# Minibinder for a Flavobacteriaceae lipocalin-like domain-containing protein

Target sequence: MSKSLLIIMMLIFTGCKDAIKPANLNKLNGYWKIDCITHKNETFHLKGAAKLVDFYEISNQNGVRKKVQPKFDNKFSVTEDLNNFKIVFEGNDCFMKFETLWDQWQEKIIILNNYELIIEHQNNRYHYSRFKKID

Starting binder: MSKTFELTDEEQKMFDEAFEKAIETGTNDALNEAIKKLIERFGNKSEEAAKLLYAIMDKYRIMR

Folding the sequences together gives this model.
């Protein structure tokens, strides 16, 4: 076995460090506010009134997403609608596959870290940042 | 080069209030009415802005 082949294989493995991994999915937990939506070269800004917040709870690649609205007393109004999803990896891509009583669809996670969440659906990218609940 | 679109303060307030009603009532009636008004502003001027506005609406619908 040639030394050049071994080096190439090692480089391939290290090149995947920035991909979303199962161990990083816990970063999805919490509250996310939308900042903007982008499509190609166009951006639609929401002024960040913080009225439109998503809450995620995920464990073992299964999760729920809820739409919530912050209230004056640090409480949330919560819809009864839950969007259950499963995480599915397809190559280097990470999908949230949603299923409700009426619909099935998927959204791709483009970026997920402690500060930023970017989701893609139908060629639109949804850019989120952390929502900080006021104590 | 990027193009940006923004709601006015009044439009953002109207949309926020419609979302609040949607949460309270469990229906999308207020959101549908608000988006209809917003589409009249953007749909006449840019097909792409209208598509982005529809994407916002789809994201904030109450789904069952």
């Amino acid at each position: 076995m040639s030394k050049s082949l071994l080096i190439i294989m090692m480089l391939i493995f290290t090149g995947c460090k920035d991909a979303i991994k199962p161990a990083n999915l816990n970063k999805l937990n919490g509250y996310w506010k939308i900042d903007c939506i982008t499509h190609k070269n166009e951006t639609f800004h929401l002024k960040g009134a913080a009225k439109l917040v998503d809450f995620y709870e995920i464990s073992n690649q299964n999760g729920v997403r809820k739409k919530v609205q912050p209230k004056f007393d640090n409480k949330f109004s919560v819809t009864e609608d839950l969007n259950n999803f499963k995480i599915v990896f397809e190559g280097n891509d990470c999908f949230m596959k949603f299923e409700t009583l009426w619909d099935q669809w998927q959204e791709k996670i483009i970026i997920l870290n402690n500060y930023e969440l970017i989701i893609e659906h139908q060629n639109n990218r949804y850019h989120y940042s952390r929502f900080k609940k006021i104590d | 080069m990027s193009k940006t679109f923004e709601l006015t303060d009044e439009e953002q307030k109207m949309f926020d209030e419609a979302f609040e009603k949607a949460i309270e009532t469990g229906t999308n009636d207020a959101l549908n009415e608000a988006i209809k008004k917003l589409i009249e502003r953007f749909g006449n001027k840019s097909e792409e802005a209208a598509k982005l506005l529809y994407a916002i609406m789809d994201k904030y619908r109450i789904m069952r």

Every structure and effect described here comes from a computed prediction of the complex, not from measurement.

## The C-terminal loop and the helices

Step 1 changes the binder's I to P at position 62, a loop residue that packs on target D81. Taken alone, this variant is predicted to bind less tightly than its parent, the starting design. P62 only grazes target V78 and T79, and binder L7 loses a backbone hydrogen bond to target K47. The rigid proline may hold the tail in a less useful position.

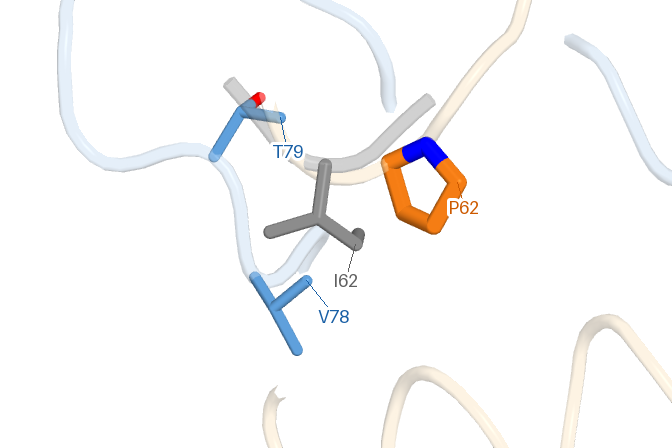
I to P at position 62 near target V78 and T79, with the old binder laid onto the new pose, the old side chain gray, the new one orange and target residues blue. Dashes in these pictures mark polar contacts in a single prediction; some don't hold up in repeat predictions, and the text doesn't count them.

Step 2 combines F to Y at position 15 with L to E at position 52. In the first helix, binder F15 rests on target L52; in the third, binder L52 lies against target H39, E42 and F44. Predicted binding is greatly diminished. The model cannot place this binder with confidence. A new acid beside target E42 and F44 is a plausible cause, but neither mutation is tested separately.

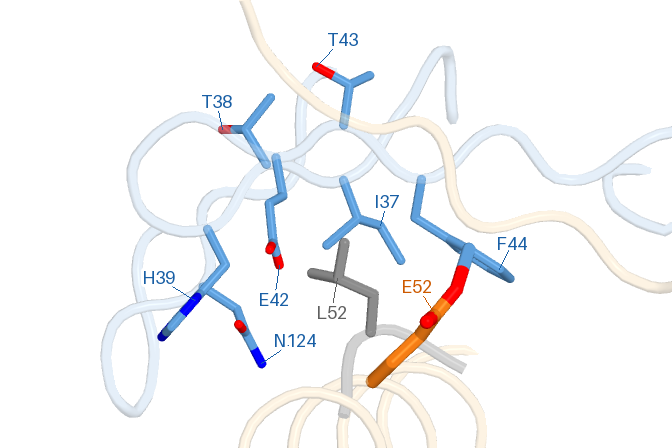
L to E at position 52, with target I37, T38, H39, E42, T43, F44 and N124.

Step 3 changes L to I at position 53, where the third helix meets target F44. The modelled interface binds worse than the parent's. I53 still touches F44, so the contacts leave the loss unexplained, though isoleucine generally suits a helix less well than leucine.

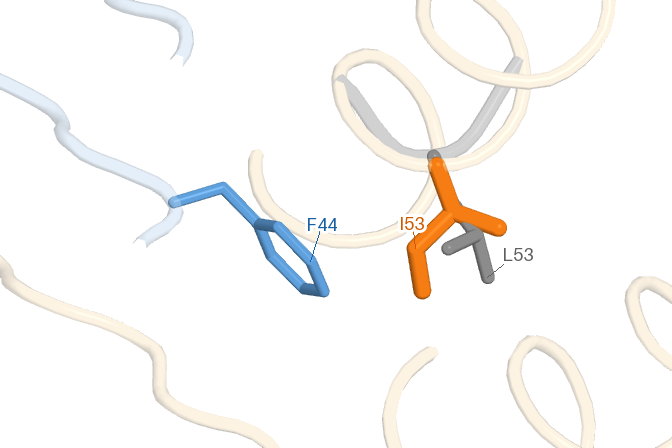
L to I at position 53, beside target F44.

Step 4 pairs E to M at position 48 with I to P at position 62. Binder E48, in the third helix, hydrogen-bonds to target H39 and sits close to the like charge of target E42, while I62 packs on target D81. The predicted strength of binding grows greatly, and this design becomes the parent. M48 packs on H39 and E42, P62 brushes target L52, and binder D16 gains a salt bridge to target K51. Since proline alone was unfavorable, relief of the repulsion at position 48 is the likelier source of the gain, although M48 is never tested by itself.

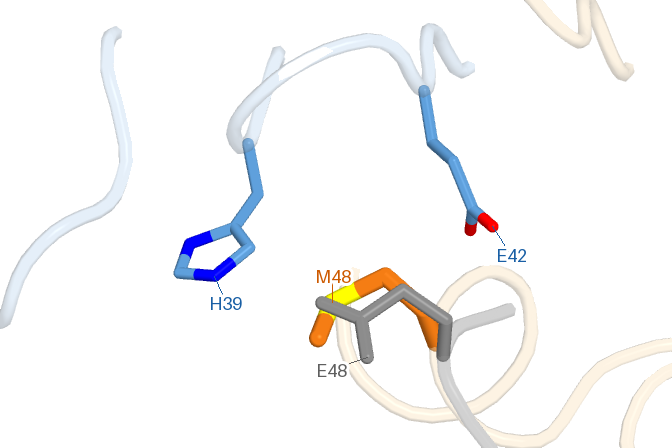
E to M at position 48, with target H39 and E42.

Step 5 makes A to L at position 55 and R to Q at position 64. Binder A55, in the third helix, lightly touches target I37, N124 and Y126; R64, at the chain's end, has no steady partner. Introduced into the parent, the pair produces a predicted loss in binding. L55 packs on I37, Q64 grazes target D81, and binder L52 leaves target T38. Leucine may crowd the helix, or the arginine's charge may be missed.

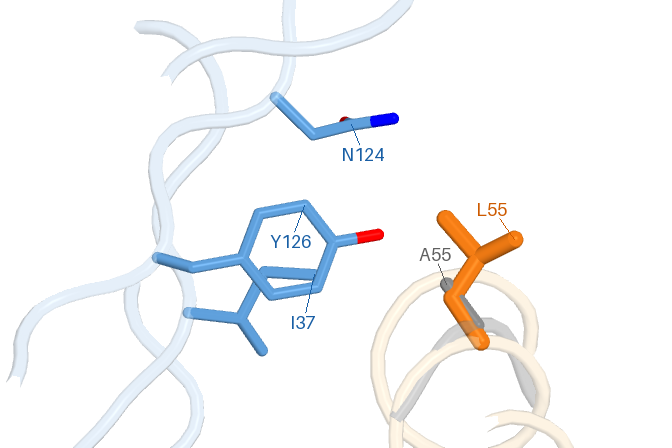
A to L at position 55, with target I37, N124 and Y126.

Step 6 changes F to L at position 42, where the second helix packs on target F44. Per the model, binding moves downward relative to the parent. L42 keeps the contact, but a leucine probably covers F44 less well than an aromatic ring.

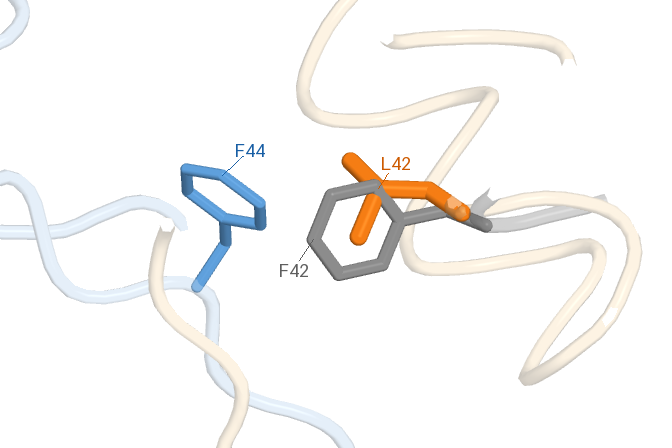
F to L at position 42, beside target F44.

## The paired strand and the neighboring helices

Step 7 changes F to Y at position 5. This binder strand residue forms backbone hydrogen bonds with target T43 and H45 and lays its ring on target F44. The variant is predicted to bind more tightly than the parent, and it takes over that role. Y5 keeps those contacts, packs on target E42 and hydrogen-bonds to it. The added hydroxyl probably helps by giving that acid a partner without sacrificing the ring.

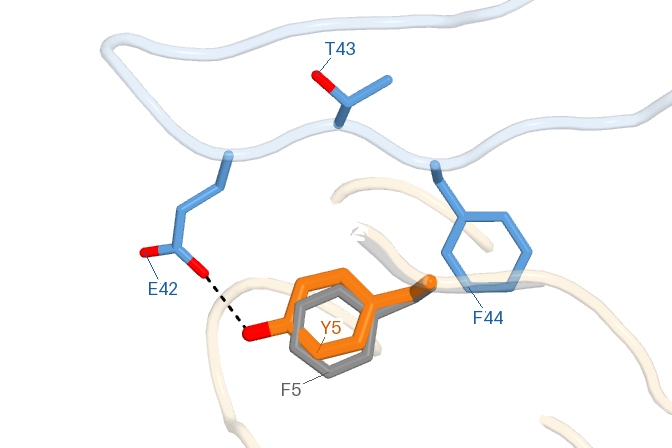
F to Y at position 5, with target E42, T43 and F44.

Step 8 changes T to I at position 4, a strand residue that packs on target H45. Predicted binding is diminished. I4 makes only glancing contact with target T43 and H45, and binder K59 and Y60 lose polar links to target E107 and D54. A small polar residue may fit better beside the histidine.

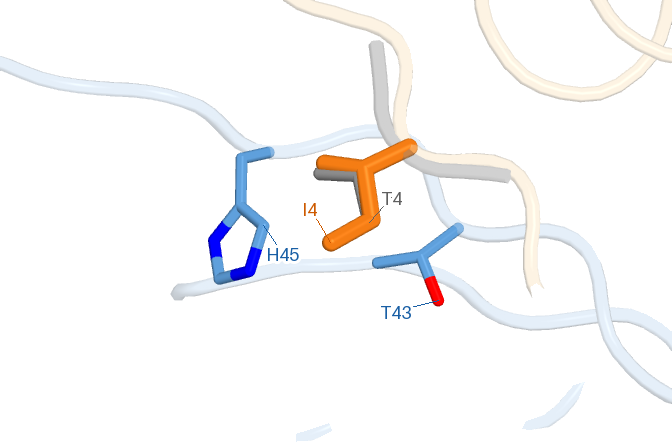
T to I at position 4, with target T43 and H45.

Step 9 combines F to I at position 19 with I to A at position 56. Binder F19, in the first helix, packs on target K51 and L52; I56, in the third, packs on target I34, I37 and L46. The interface is predicted to bind far worse. I19 retains only L52, A56 has no steady contact, and the salt bridge from binder D16 to target K51 disappears. Both side chains shrink, so lost packing is a likely reason, but this step cannot tell them apart.

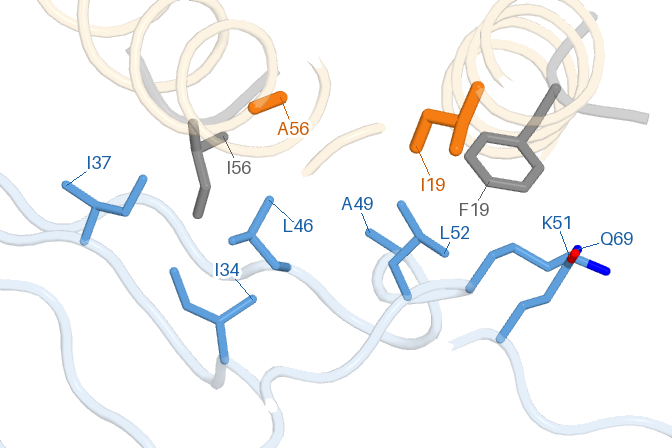
F to I at position 19 and I to A at position 56, with target I34, I37, L46, A49, K51, L52 and Q69.

Step 10 makes Y to F at position 5 and F to M at position 19. Binder Y5 pairs with the target strand, packs on F44 and hydrogen-bonds to E42, while F19 covers target K51 and L52. The computed strength of binding shrinks sharply. No reliable pose emerges. Undoing step 7 should cost only a moderate amount, which suggests that losing the ring at position 19 also matters.

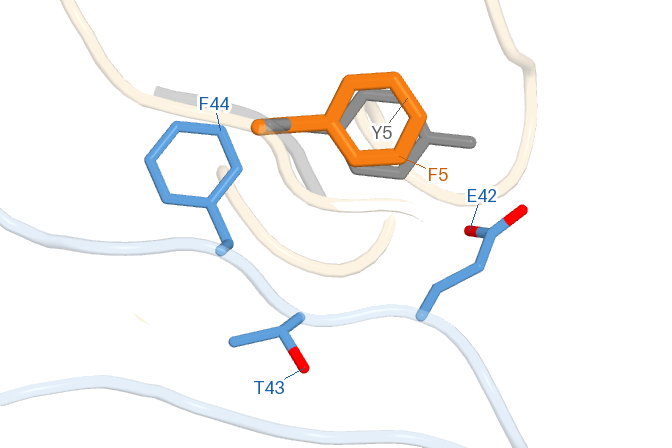
Y to F at position 5, with target E42, T43 and F44.

Step 11 makes I to A at position 56 alone, trimming the side chain that lies on target I34, I37 and L46. The mutation produces a predicted gain in binding, and the design is carried forward as the parent. A56 packs on target F44 and L46, binder A55 gains contact with target I37, and binder L7 hydrogen-bonds to target K47 through the backbone. The smaller residue may let the helix settle closer. This also implicates position 19 in the loss at step 9.

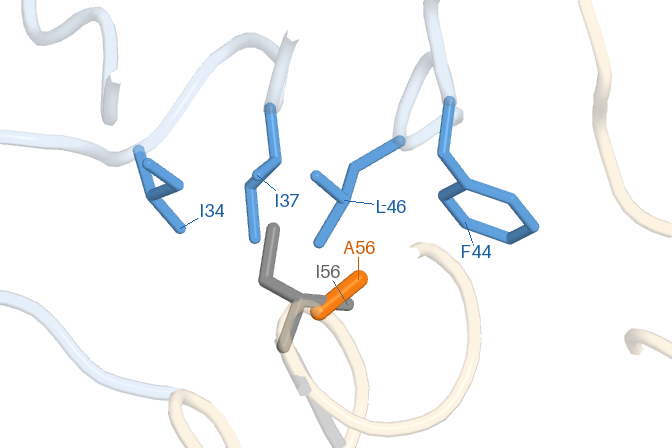
I to A at position 56, with target I34, I37, F44 and L46.

Step 12 pairs T to Q at position 4 with M to Y at position 57. Binder T4 now just skims target T43 and H45, and M57, in the third helix, packs on target F44. Modelled binding moves downward. Q4 packs on H45 and hydrogen-bonds to it, but Y57 has no lasting contact. Lost packing on F44 may outweigh the new bond, though the two effects are not separated.

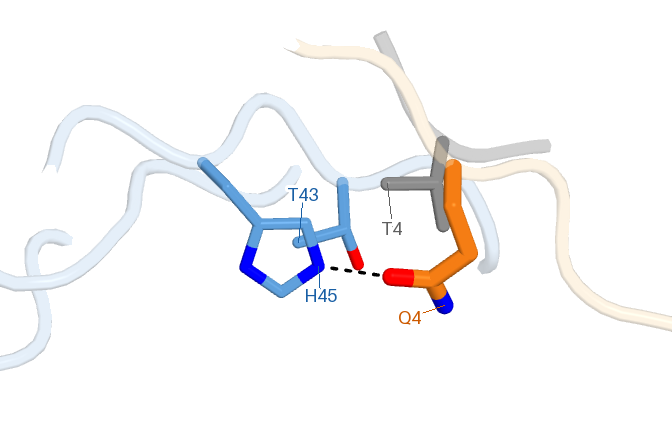
T to Q at position 4, with target T43 and H45.

## The chain ends and the helical face

Step 13 changes M to Y at position 63, a tail residue with no steady target contact in the parent. The variant is expected to bind about as tightly as the parent, which stays in place. Y63 only brushes target T79, so its ring probably buries little.

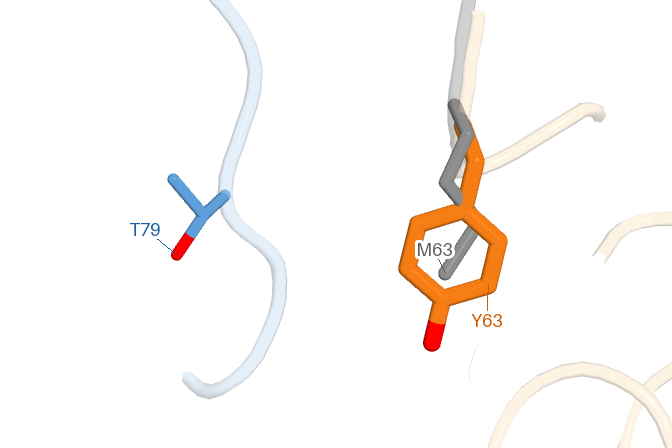
M to Y at position 63, near target T79.

Step 14 changes S to N at position 2, in the N-terminal loop against target N41. Predicted binding is roughly preserved, and the parent is kept. N2 touches N41 more lightly, suggesting that this contact contributes little.

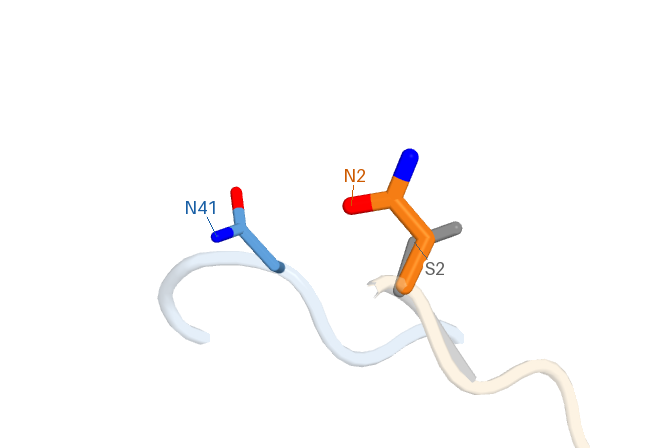
S to N at position 2, near target N41.

Step 15 changes F to Y at position 19, the ring over target K51 and L52. The modelled interface binds far worse. Y19 keeps L52 but no longer packs on K51, and binder F15 and I23 lose target K51 and Q69, respectively. Unlike at position 5, the hydroxyl finds no hydrogen-bond partner on the target and may displace the helix. With the I and M variants, this suggests that the site needs phenylalanine's particular nonpolar shape.

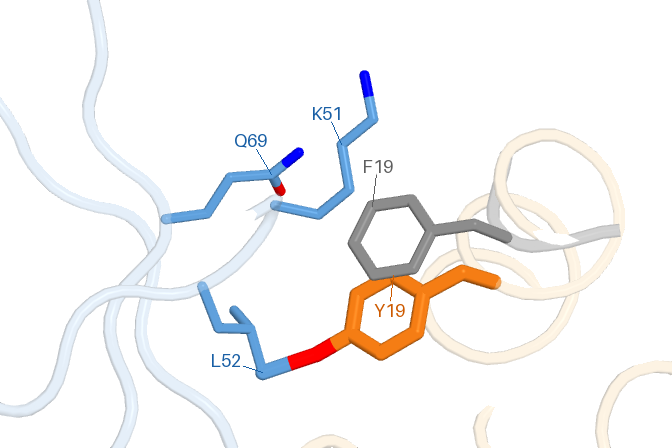
F to Y at position 19, with target K51, L52 and Q69.

Step 16 changes M to Q at position 1, which grazes target N41. The predicted strength of binding persists about unchanged, and the parent stands. Q1 makes the same faint contact, as fits a loosely held terminus.

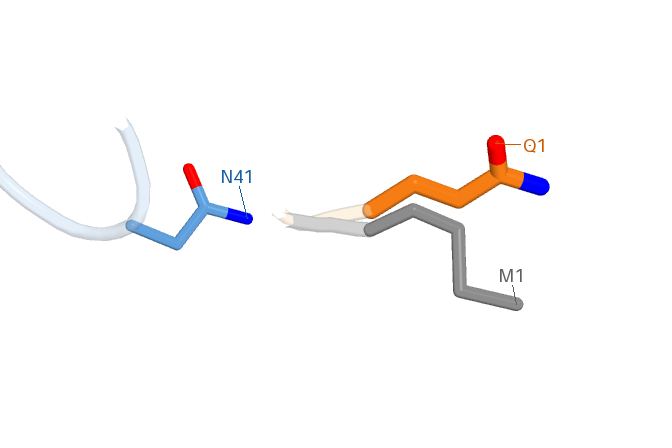
M to Q at position 1, near target N41.

Step 17 combines L to I at position 53 with D to W at position 58, both in the third helix. Binder L53 packs on target F44, and D58 has a backbone hydrogen bond with target K67. Together the mutations produce a large predicted loss in binding. Neither new residue holds a steady contact, and binder F42 also leaves F44. Isoleucine was already unfavorable in step 3, and the bulky tryptophan may add to the disruption.

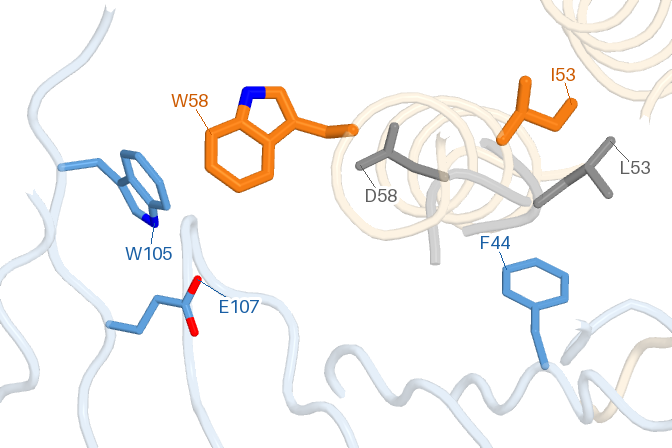
L to I at position 53 and D to W at position 58, with target F44, W105 and E107.

## The whole interface

The best design comes from step 11. It carries Y5, M48, A56 and P62, has a confidently modelled interface, and is predicted to bind far better than the start.

Final binder: MSKTYELTDEEQKMFDEAFEKAIETGTNDALNEAIKKLIERFGNKSEMAAKLLYAAMDKYRPMR

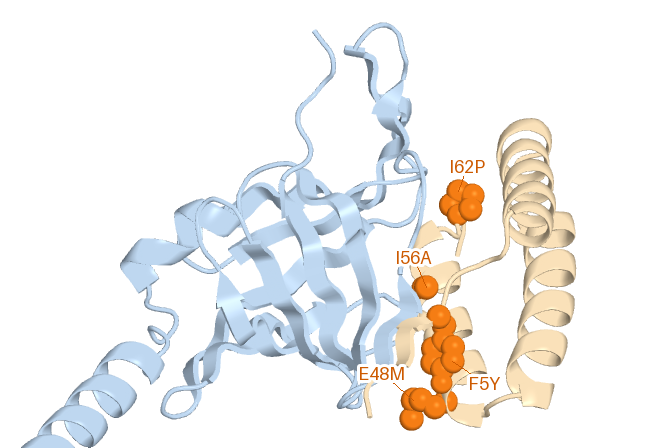
The final complex, with the target pale blue, the binder pale orange and side chains that differ from the start as orange spheres.

The predictions favor a binder that pairs K3 and Y5 with the target's N41 to H45 stretch and surrounds target F44 with Y5, L7, F42, L53, A56 and M57. Position 5 does best with tyrosine, which also bonds to target E42, while positions 42 and 53 prefer their original F and L. Near target E42, the predictions favor uncharged side chains such as binder M48 and L52. Position 56 prefers a small alanine, and position 19 phenylalanine against target K51 and L52.

Binder K59 and Y60 add broad packing around target I34, and salt bridges join binder D9, D16, K59 and R64 to target K47, K51, D54 and D81, respectively. Positions 1, 2 and 63 tolerate the substitutions tried. The predictions argue against acids near target E42, isoleucine at binder positions 4 and 53, replacing F19, and mutations that thin the packing around target F44.